# Editing a minibinder against a Sphingomonas TonB C-terminal domain-containing protein

The target is a TonB C-terminal domain-containing protein from Sphingomonas.

Target sequence, possibly a single domain: MQAAEAATLVLRQVRPCVQQVVNPGPGAERIRVTLRLHYNRDGMLAATPVILGHSGVDAGNAAYVARLNDQLTTVFRNRPLRDMPPALYGAPGGWSDFTLRFRLPG

Starting minibinder: SEDFLEEMFEIMSGNFLYLAYLETTDEELKKLIKELYEIWKKNGASSFDVIIERIKKHKKLRRYFEEFFKKYLEKEEKEKKQ

All structures and outcomes here come from computational predictions of the interface, and none is measured.

## 1. Glu7Ile

Glu7, in the binder's first helix, forms a salt bridge with target Arg15. The Glu7Ile mutant should bind far less avidly than the starting design, which remains the template for further edits.

Isoleucine only grazes target Arg103, and binder Ile11, Met12 and Trp40 each lose a packing contact. The charge pair probably helps seat this helix, a job a hydrocarbon side chain cannot take over.

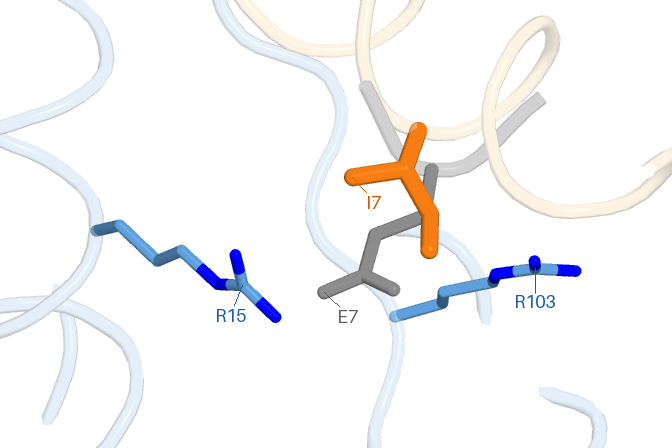
Glu7Ile with target Arg15 and Arg103, showing the old side chain in gray, the new one in orange and target residues in blue. Only one of the repeated predictions is pictured each time, with dashes for its possible hydrogen bonds; the text counts only contacts that most of the models share.

## 2. Ile11Val and Glu23Ala

Binder Ile11, in helix 1, rests against target Leu11, Val14, Arg15 and Leu100, while Glu23 in helix 2 just brushes target Met1 and Ala4. Built from the template, the Ile11Val/Glu23Ala variant is predicted to be the weaker binder and is set aside.

Valine keeps target Leu11 and Val14 but loses the other two, and Ala23 skims target Ala3. Shorter reach into the hydrophobic patch is a plausible cause, though the two edits cannot be separated.

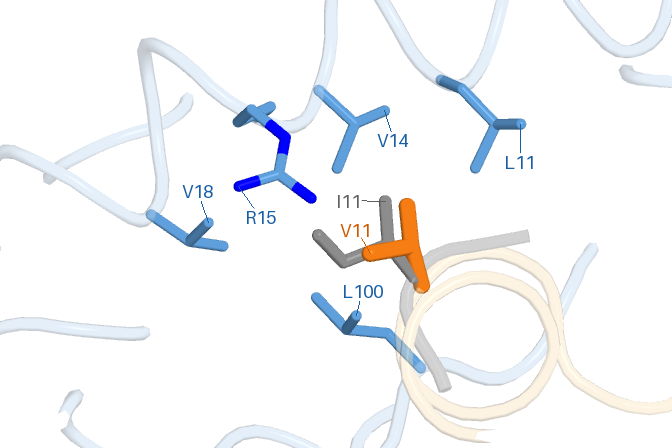
Ile11Val with target Leu11, Val14, Arg15, Val18 and Leu100.

## 3. Glu10Ile and Phe48Tyr

Binder Glu10, in helix 1, lies along target Arg101, shares a backbone hydrogen bond with it, and forms salt bridges to both it and Arg103. Phe48, in helix 4, leans on target Thr99 and Arg101. With Glu10Ile and Phe48Tyr engineered in, the target is expected to find this binder a far looser partner, so the template stands.

The variant has no reliable bound position. Removing an acid beside two arginines looks costly, but this pair alone cannot assign the blame.

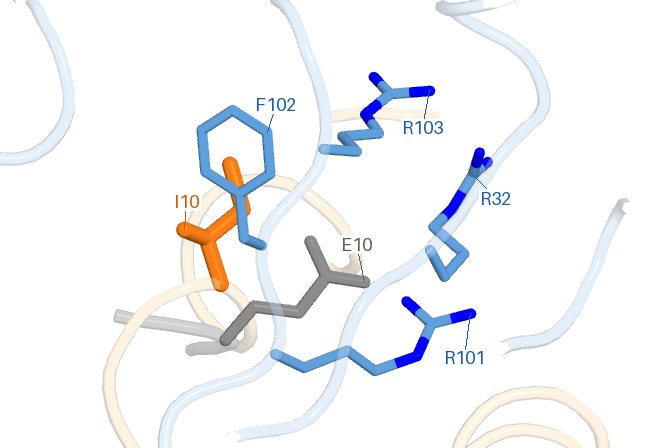
Glu10Ile with target Arg32, Arg101, Phe102 and Arg103.

## 4. Trp40Met

Trp40, in the binder's third helix, sits against Thr99 on a target strand. Predicted binding after Trp40Met is much weaker, and the edit is dropped.

Methionine finds no consistent partner on the target, and binder Ile11 loses its contact with target Val14. The broad, rigid indole may both touch the strand and brace the binder's helices in a way that a thin, flexible chain cannot.

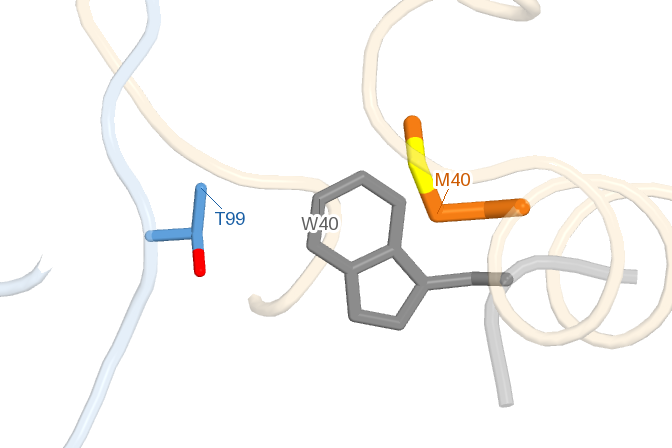
Trp40Met with target Thr99.

## 5. Glu10His and Ser13Thr

Binder Glu10 pairs with target Arg101 and Arg103. Ser13, in the loop after helix 1, touches target Thr99 and hydrogen-bonds to its backbone. The Glu10His/Ser13Thr mutant should bind far less avidly than the template, so neither edit is kept.

The modelled complex is too uncertain to read contacts from. Histidine lacks the negative charge, and threonine adds a branch close to the target backbone. Either could be responsible.

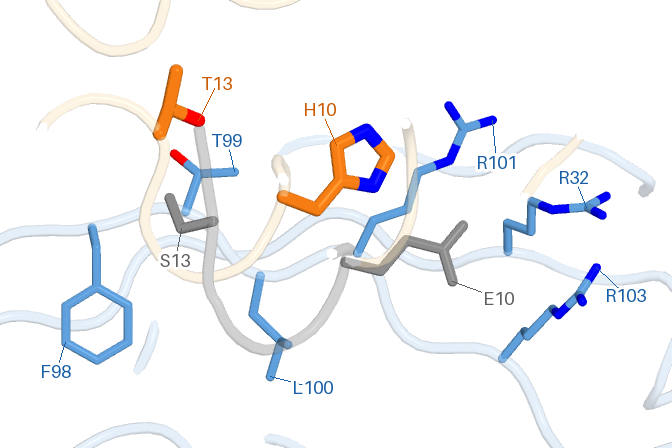
Glu10His and Ser13Thr with target Arg32, Thr99, Arg101 and Arg103.

## 6. Phe16Gln and Phe48Ala

Binder Phe16, in helix 2, covers target Ala7, and Phe48 meets target Thr99 and Arg101. The Phe16Gln/Phe48Ala variant is modelled as a much weaker binder than the template and is discarded.

No convincing docking emerges. Two rings disappear at once, one facing a target helix and the other a strand, which probably strips hydrophobic support from both parts of the site.

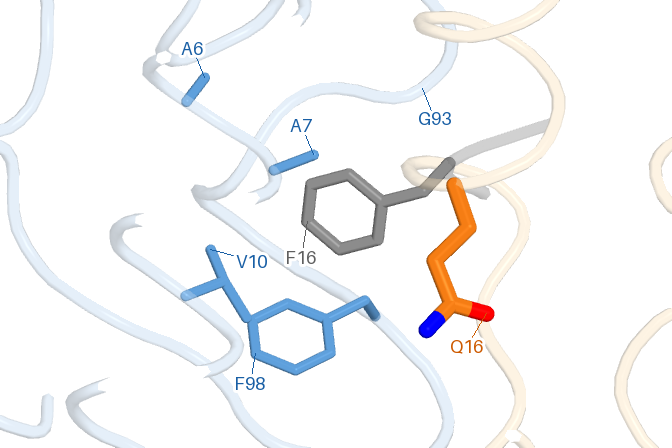
Phe16Gln, overlaid on the template's pose, with target Ala6, Ala7, Val10, Gly93 and Phe98.

## 7. Glu10Ile

Binder Glu10, the partner of target Arg101 and Arg103, now changes alone. If Glu10Ile is introduced, the target should find the binder a far looser partner. The template is unchanged.

Again the binder cannot be placed with confidence. This edit is therefore enough to account for variant 3, which says little about Phe48Tyr. The lost charge is a likely cause, and a β-branched residue may also disturb the local backbone.

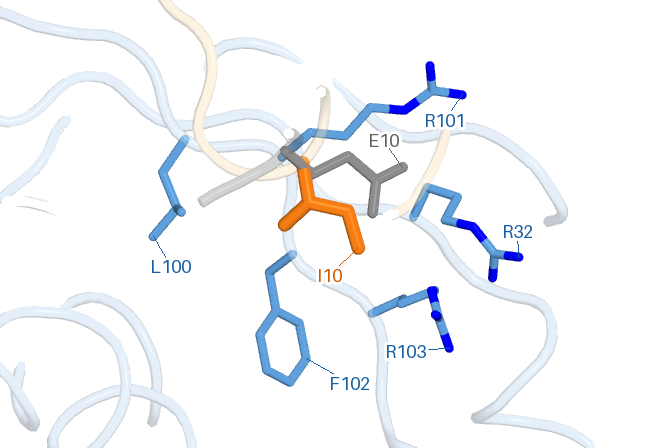
Glu10Ile with target Arg32, Leu100, Arg101, Phe102 and Arg103.

## 8. Ser13Gly

In the binder's loop, Ser13 contacts target Thr99 and hydrogen-bonds to its backbone. Computed binding after Ser13Gly is stronger, and this variant becomes the template.

Gly13 makes a backbone-to-backbone hydrogen bond with target Thr99. Binder Leu19 gains contact with target Ala7, while binder Met12 lets go of target Leu11. With no side chain and more torsional freedom, glycine probably lets the loop pair directly with the strand.

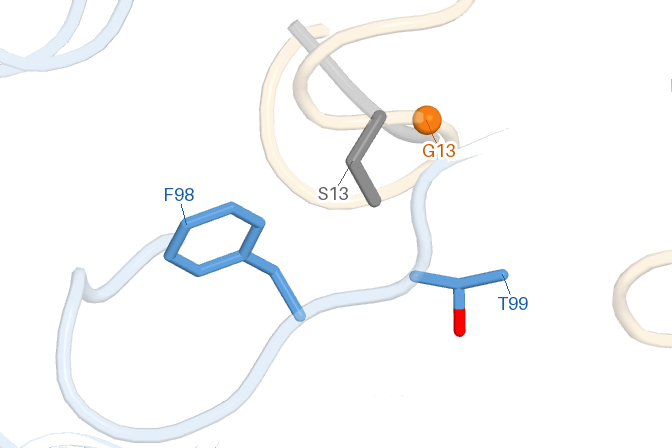
Ser13Gly with target Phe98 and Thr99.

## 9. Tyr72Leu

Tyr72, in the binder's fifth helix, lies across target Leu11 and Arg12. The Tyr72Leu mutant should bind less avidly than the template, so tyrosine stays.

Leucine only skims target Thr8 and Leu11, and binder Phe68 loses target Ala4. Gains elsewhere, including a salt bridge from binder Glu10 to target Arg32, do not compensate. Helix 5 seems to need the ring's reach to meet the target helix.

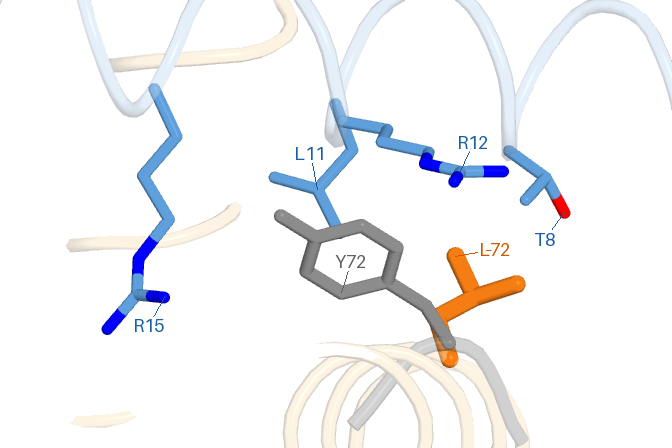
Tyr72Leu with target Thr8, Leu11, Arg12 and Arg15.

## 10. Ala45Gln

Binder Ala45, in helix 4, makes only glancing contact with target Thr34 and Thr99. Set against the template, the Ala45Gln variant is predicted to be the weaker binder and is not kept.

Glutamine does settle against target Thr34. However, the salt bridges from binder Glu6 to target Arg103 and from binder Glu10 to target Arg101 disappear. The extra bulk may shift the binder, buying a local contact at the expense of helix 1.

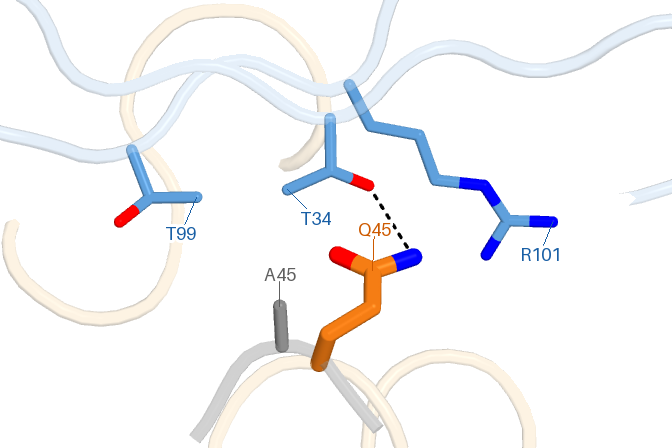
Ala45Gln with target Thr34, Thr99 and Arg101.

## 11. Leu19Ile and Glu79Ile

Binder Leu19, in helix 2, touches target Ala3, Ala7 and Gly93, and Glu79 in helix 5 forms a salt bridge with target Arg12. With Leu19Ile and Glu79Ile built in, the binder is expected to be a far looser partner, and both are dropped.

Ile19 keeps the alanines but loses the glycine, while Ile79 touches the arginine without pairing its charge. Binder Asn15 also loses target Asp97 and Phe98. Either the missing salt bridge or a displaced helix 2 could explain the result.

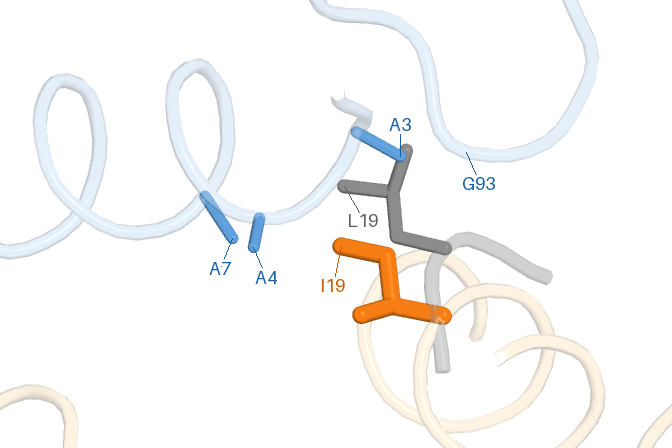
Leu19Ile with target Ala3, Ala4, Ala7 and Gly93.

## 12. Ile11Trp and Phe48Met

In this template, binder Ile11 nestles among target Leu11, Val14 and Arg15, and binder Phe48 rests on target Thr99 and Arg101. Modelled binding after Ile11Trp and Phe48Met is much weaker, so the template stays.

There is no dependable bound arrangement to inspect. Tryptophan may be too large for the space isoleucine fills, although losing the ring at position 48 could contribute too.

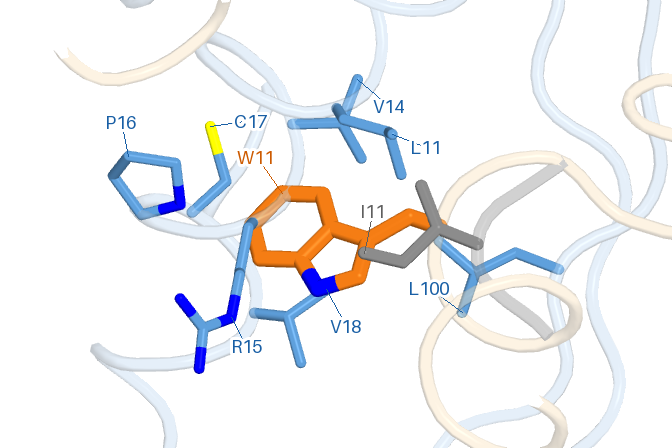
Ile11Trp, overlaid on the template's pose, with target Leu11, Val14, Arg15, Val18 and Leu100.

## 13. Glu10Met

Binder Glu10 still pairs with target Arg101 and Arg103. The Glu10Met mutant should bind far less avidly than the template, and glutamate is retained.

Once more the binder's placement is uncertain. Methionine is unbranched, favors helices and has roughly glutamate's length, so branching alone is an unlikely explanation at this position. What isoleucine, histidine and methionine all lack is the carboxylate.

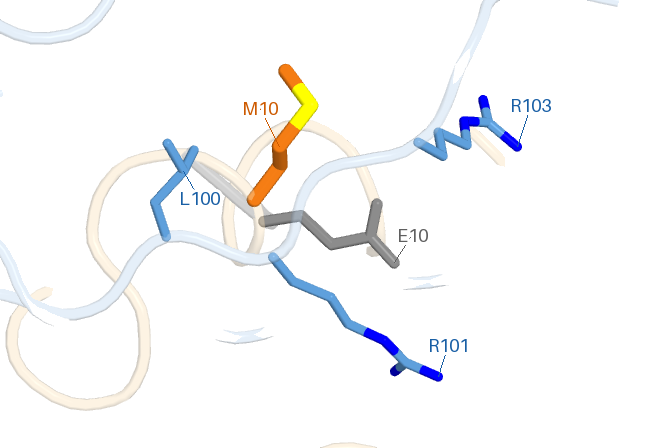
Glu10Met with target Leu100, Arg101 and Arg103.

## 14. Phe16Lys and Tyr72Asn

Binder Phe16 sits on target Ala7, and binder Tyr72 on target Leu11 and Arg12. Made from the template, the Phe16Lys/Tyr72Asn variant is predicted to be much the weaker binder and goes no further.

Lys16 merely brushes target Val10, Gly93, Gly94 and Phe98, and Asn72 rests on target Thr8. Polar replacements probably cover this largely nonpolar surface poorly. That fits variants 6 and 9, though neither edit is isolated here.

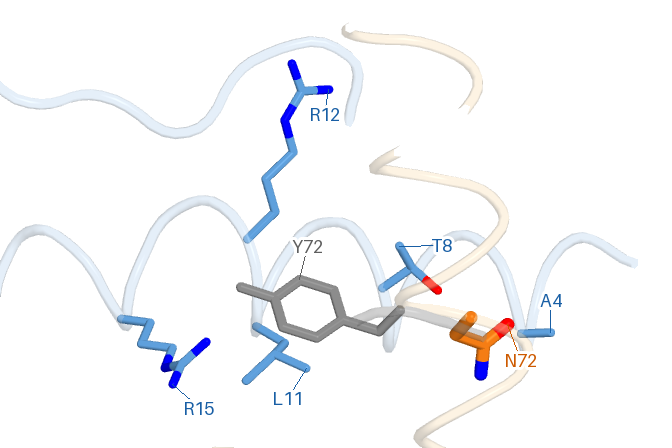
Tyr72Asn with target Ala4, Thr8, Leu11, Arg12 and Arg15.

## 15. Leu19Phe and Glu76Ala

Binder Leu19 contacts target Ala3, Ala7 and Gly93, and Glu76 in helix 5 forms a salt bridge with target Arg15. If Leu19Phe and Glu76Ala are introduced, the target should find the binder a tighter partner. Both join Ser13Gly in the template.

Phe19 lies over target Ala6 and Ala7, and Ala76 tucks against target Leu11 and Arg12. The backbone hydrogen bond to target Arg101 passes from binder Glu10 to Phe9, and Glu10 now touches target Phe102. A flat ring may suit the alanine surface, while a small residue may let helix 5 approach more closely. The gain belongs to the pair.

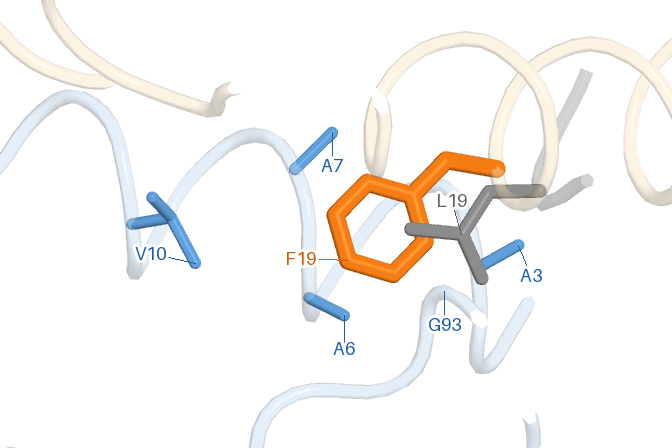
Leu19Phe with target Ala3, Ala6, Ala7, Val10 and Gly93.

## 16. Met12Gln and Glu23Ala

Binder Met12, in helix 1, now lies against target Ala7, Val10 and Leu11. Binder Glu23 touches target Ala3 and Ala4 and hydrogen-bonds to the backbone of Met1 and Ala4. Expected binding after Met12Gln and Glu23Ala is much weaker, so neither is adopted.

Gln12 keeps target Val10 and Leu11 and hydrogen-bonds to the Ala7 backbone, while Ala23 has no lasting contact. Burying an amide may cost more than that bond repays, and alanine cannot hold the start of the target helix as glutamate does. Their shares are unknown.

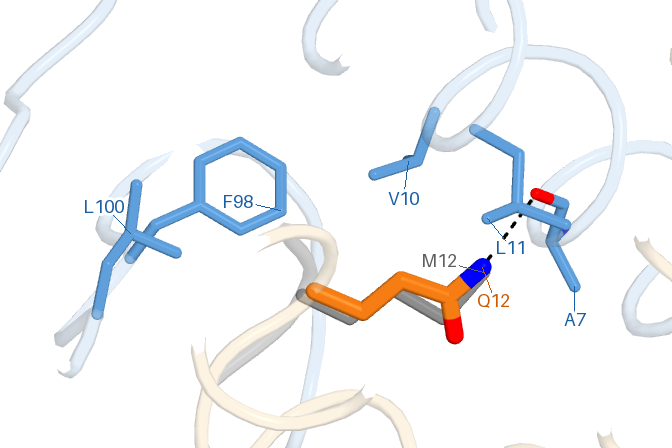
Met12Gln with target Ala7, Val10, Leu11, Phe98 and Leu100.

## 17. Phe48Tyr and Lys80Glu

Binder Phe48 rests on target Arg101, and Lys80, near the end of helix 5, hardly reaches target Arg12. The Phe48Tyr/Lys80Glu mutant should bind more avidly than the template, and both edits are carried forward.

Tyr48 keeps the arginine contact and adds a hydrogen bond to the backbone of target Thr99. Glu80 lies against target Arg12, without a salt bridge. The added hydroxyl and the removal of a like charge beside arginine could each help, but neither is tested alone.

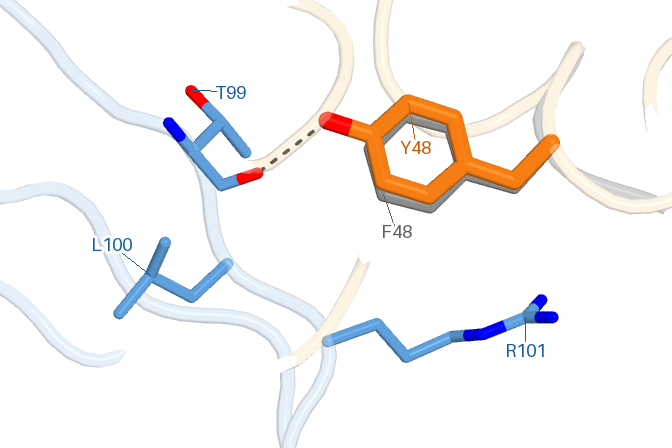
Phe48Tyr with target Thr99, Leu100 and Arg101.

## The best design and what the target wants

Variant 17 is the best overall, carrying Ser13Gly, Leu19Phe, Phe48Tyr, Glu76Ala and Lys80Glu. It is predicted to bind far better than the starting design, with a confidently modelled interface.

Final sequence: SEDFLEEMFEIMGGNFLYFAYLETTDEELKKLIKELYEIWKKNGASSYDVIIERIKKHKKLRRYFEEFFKKYLEKAEKEEKQ

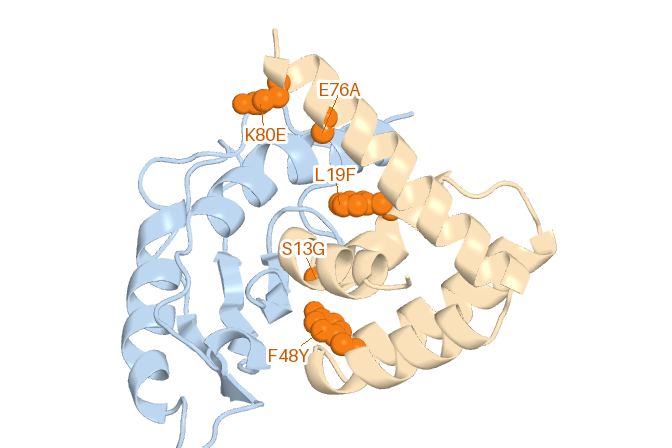
The whole final complex, with the target in pale blue, the binder in pale orange and side chains that differ from the start as orange spheres.

The predictions favor acids facing the target's arginines. Binder Glu7 and Glu77 pair with target Arg15, Glu6 and Asp49 with target Arg101, and Glu79 with target Arg12. Every replacement of binder Glu10 fares badly, although in the final model it contacts target Val18 and Phe102 and no longer makes its original salt bridges.

Along the target helix, they favor well-fitted hydrophobic side chains: binder Ile11 and Met12, rings at 19 and 72, and a small residue at 76. Keeping binder Phe16 also looks prudent. Of these, only position 72 is tested by a single edit.

Beside the target strand, they favor glycine at binder position 13, an aromatic residue at 48 and a small one at 45. Binder Asn15, Tyr18, Tyr37 and Trp40 hold the neighboring target loop around Pro92 and Gly93 through backbone hydrogen bonds and ring packing.

The predictions argue against neutralizing binder Glu7 or Glu10, replacing interface rings with smaller or aliphatic side chains, putting polar groups in the hydrophobic patch, and adding bulk that gains one contact while disturbing established salt bridges.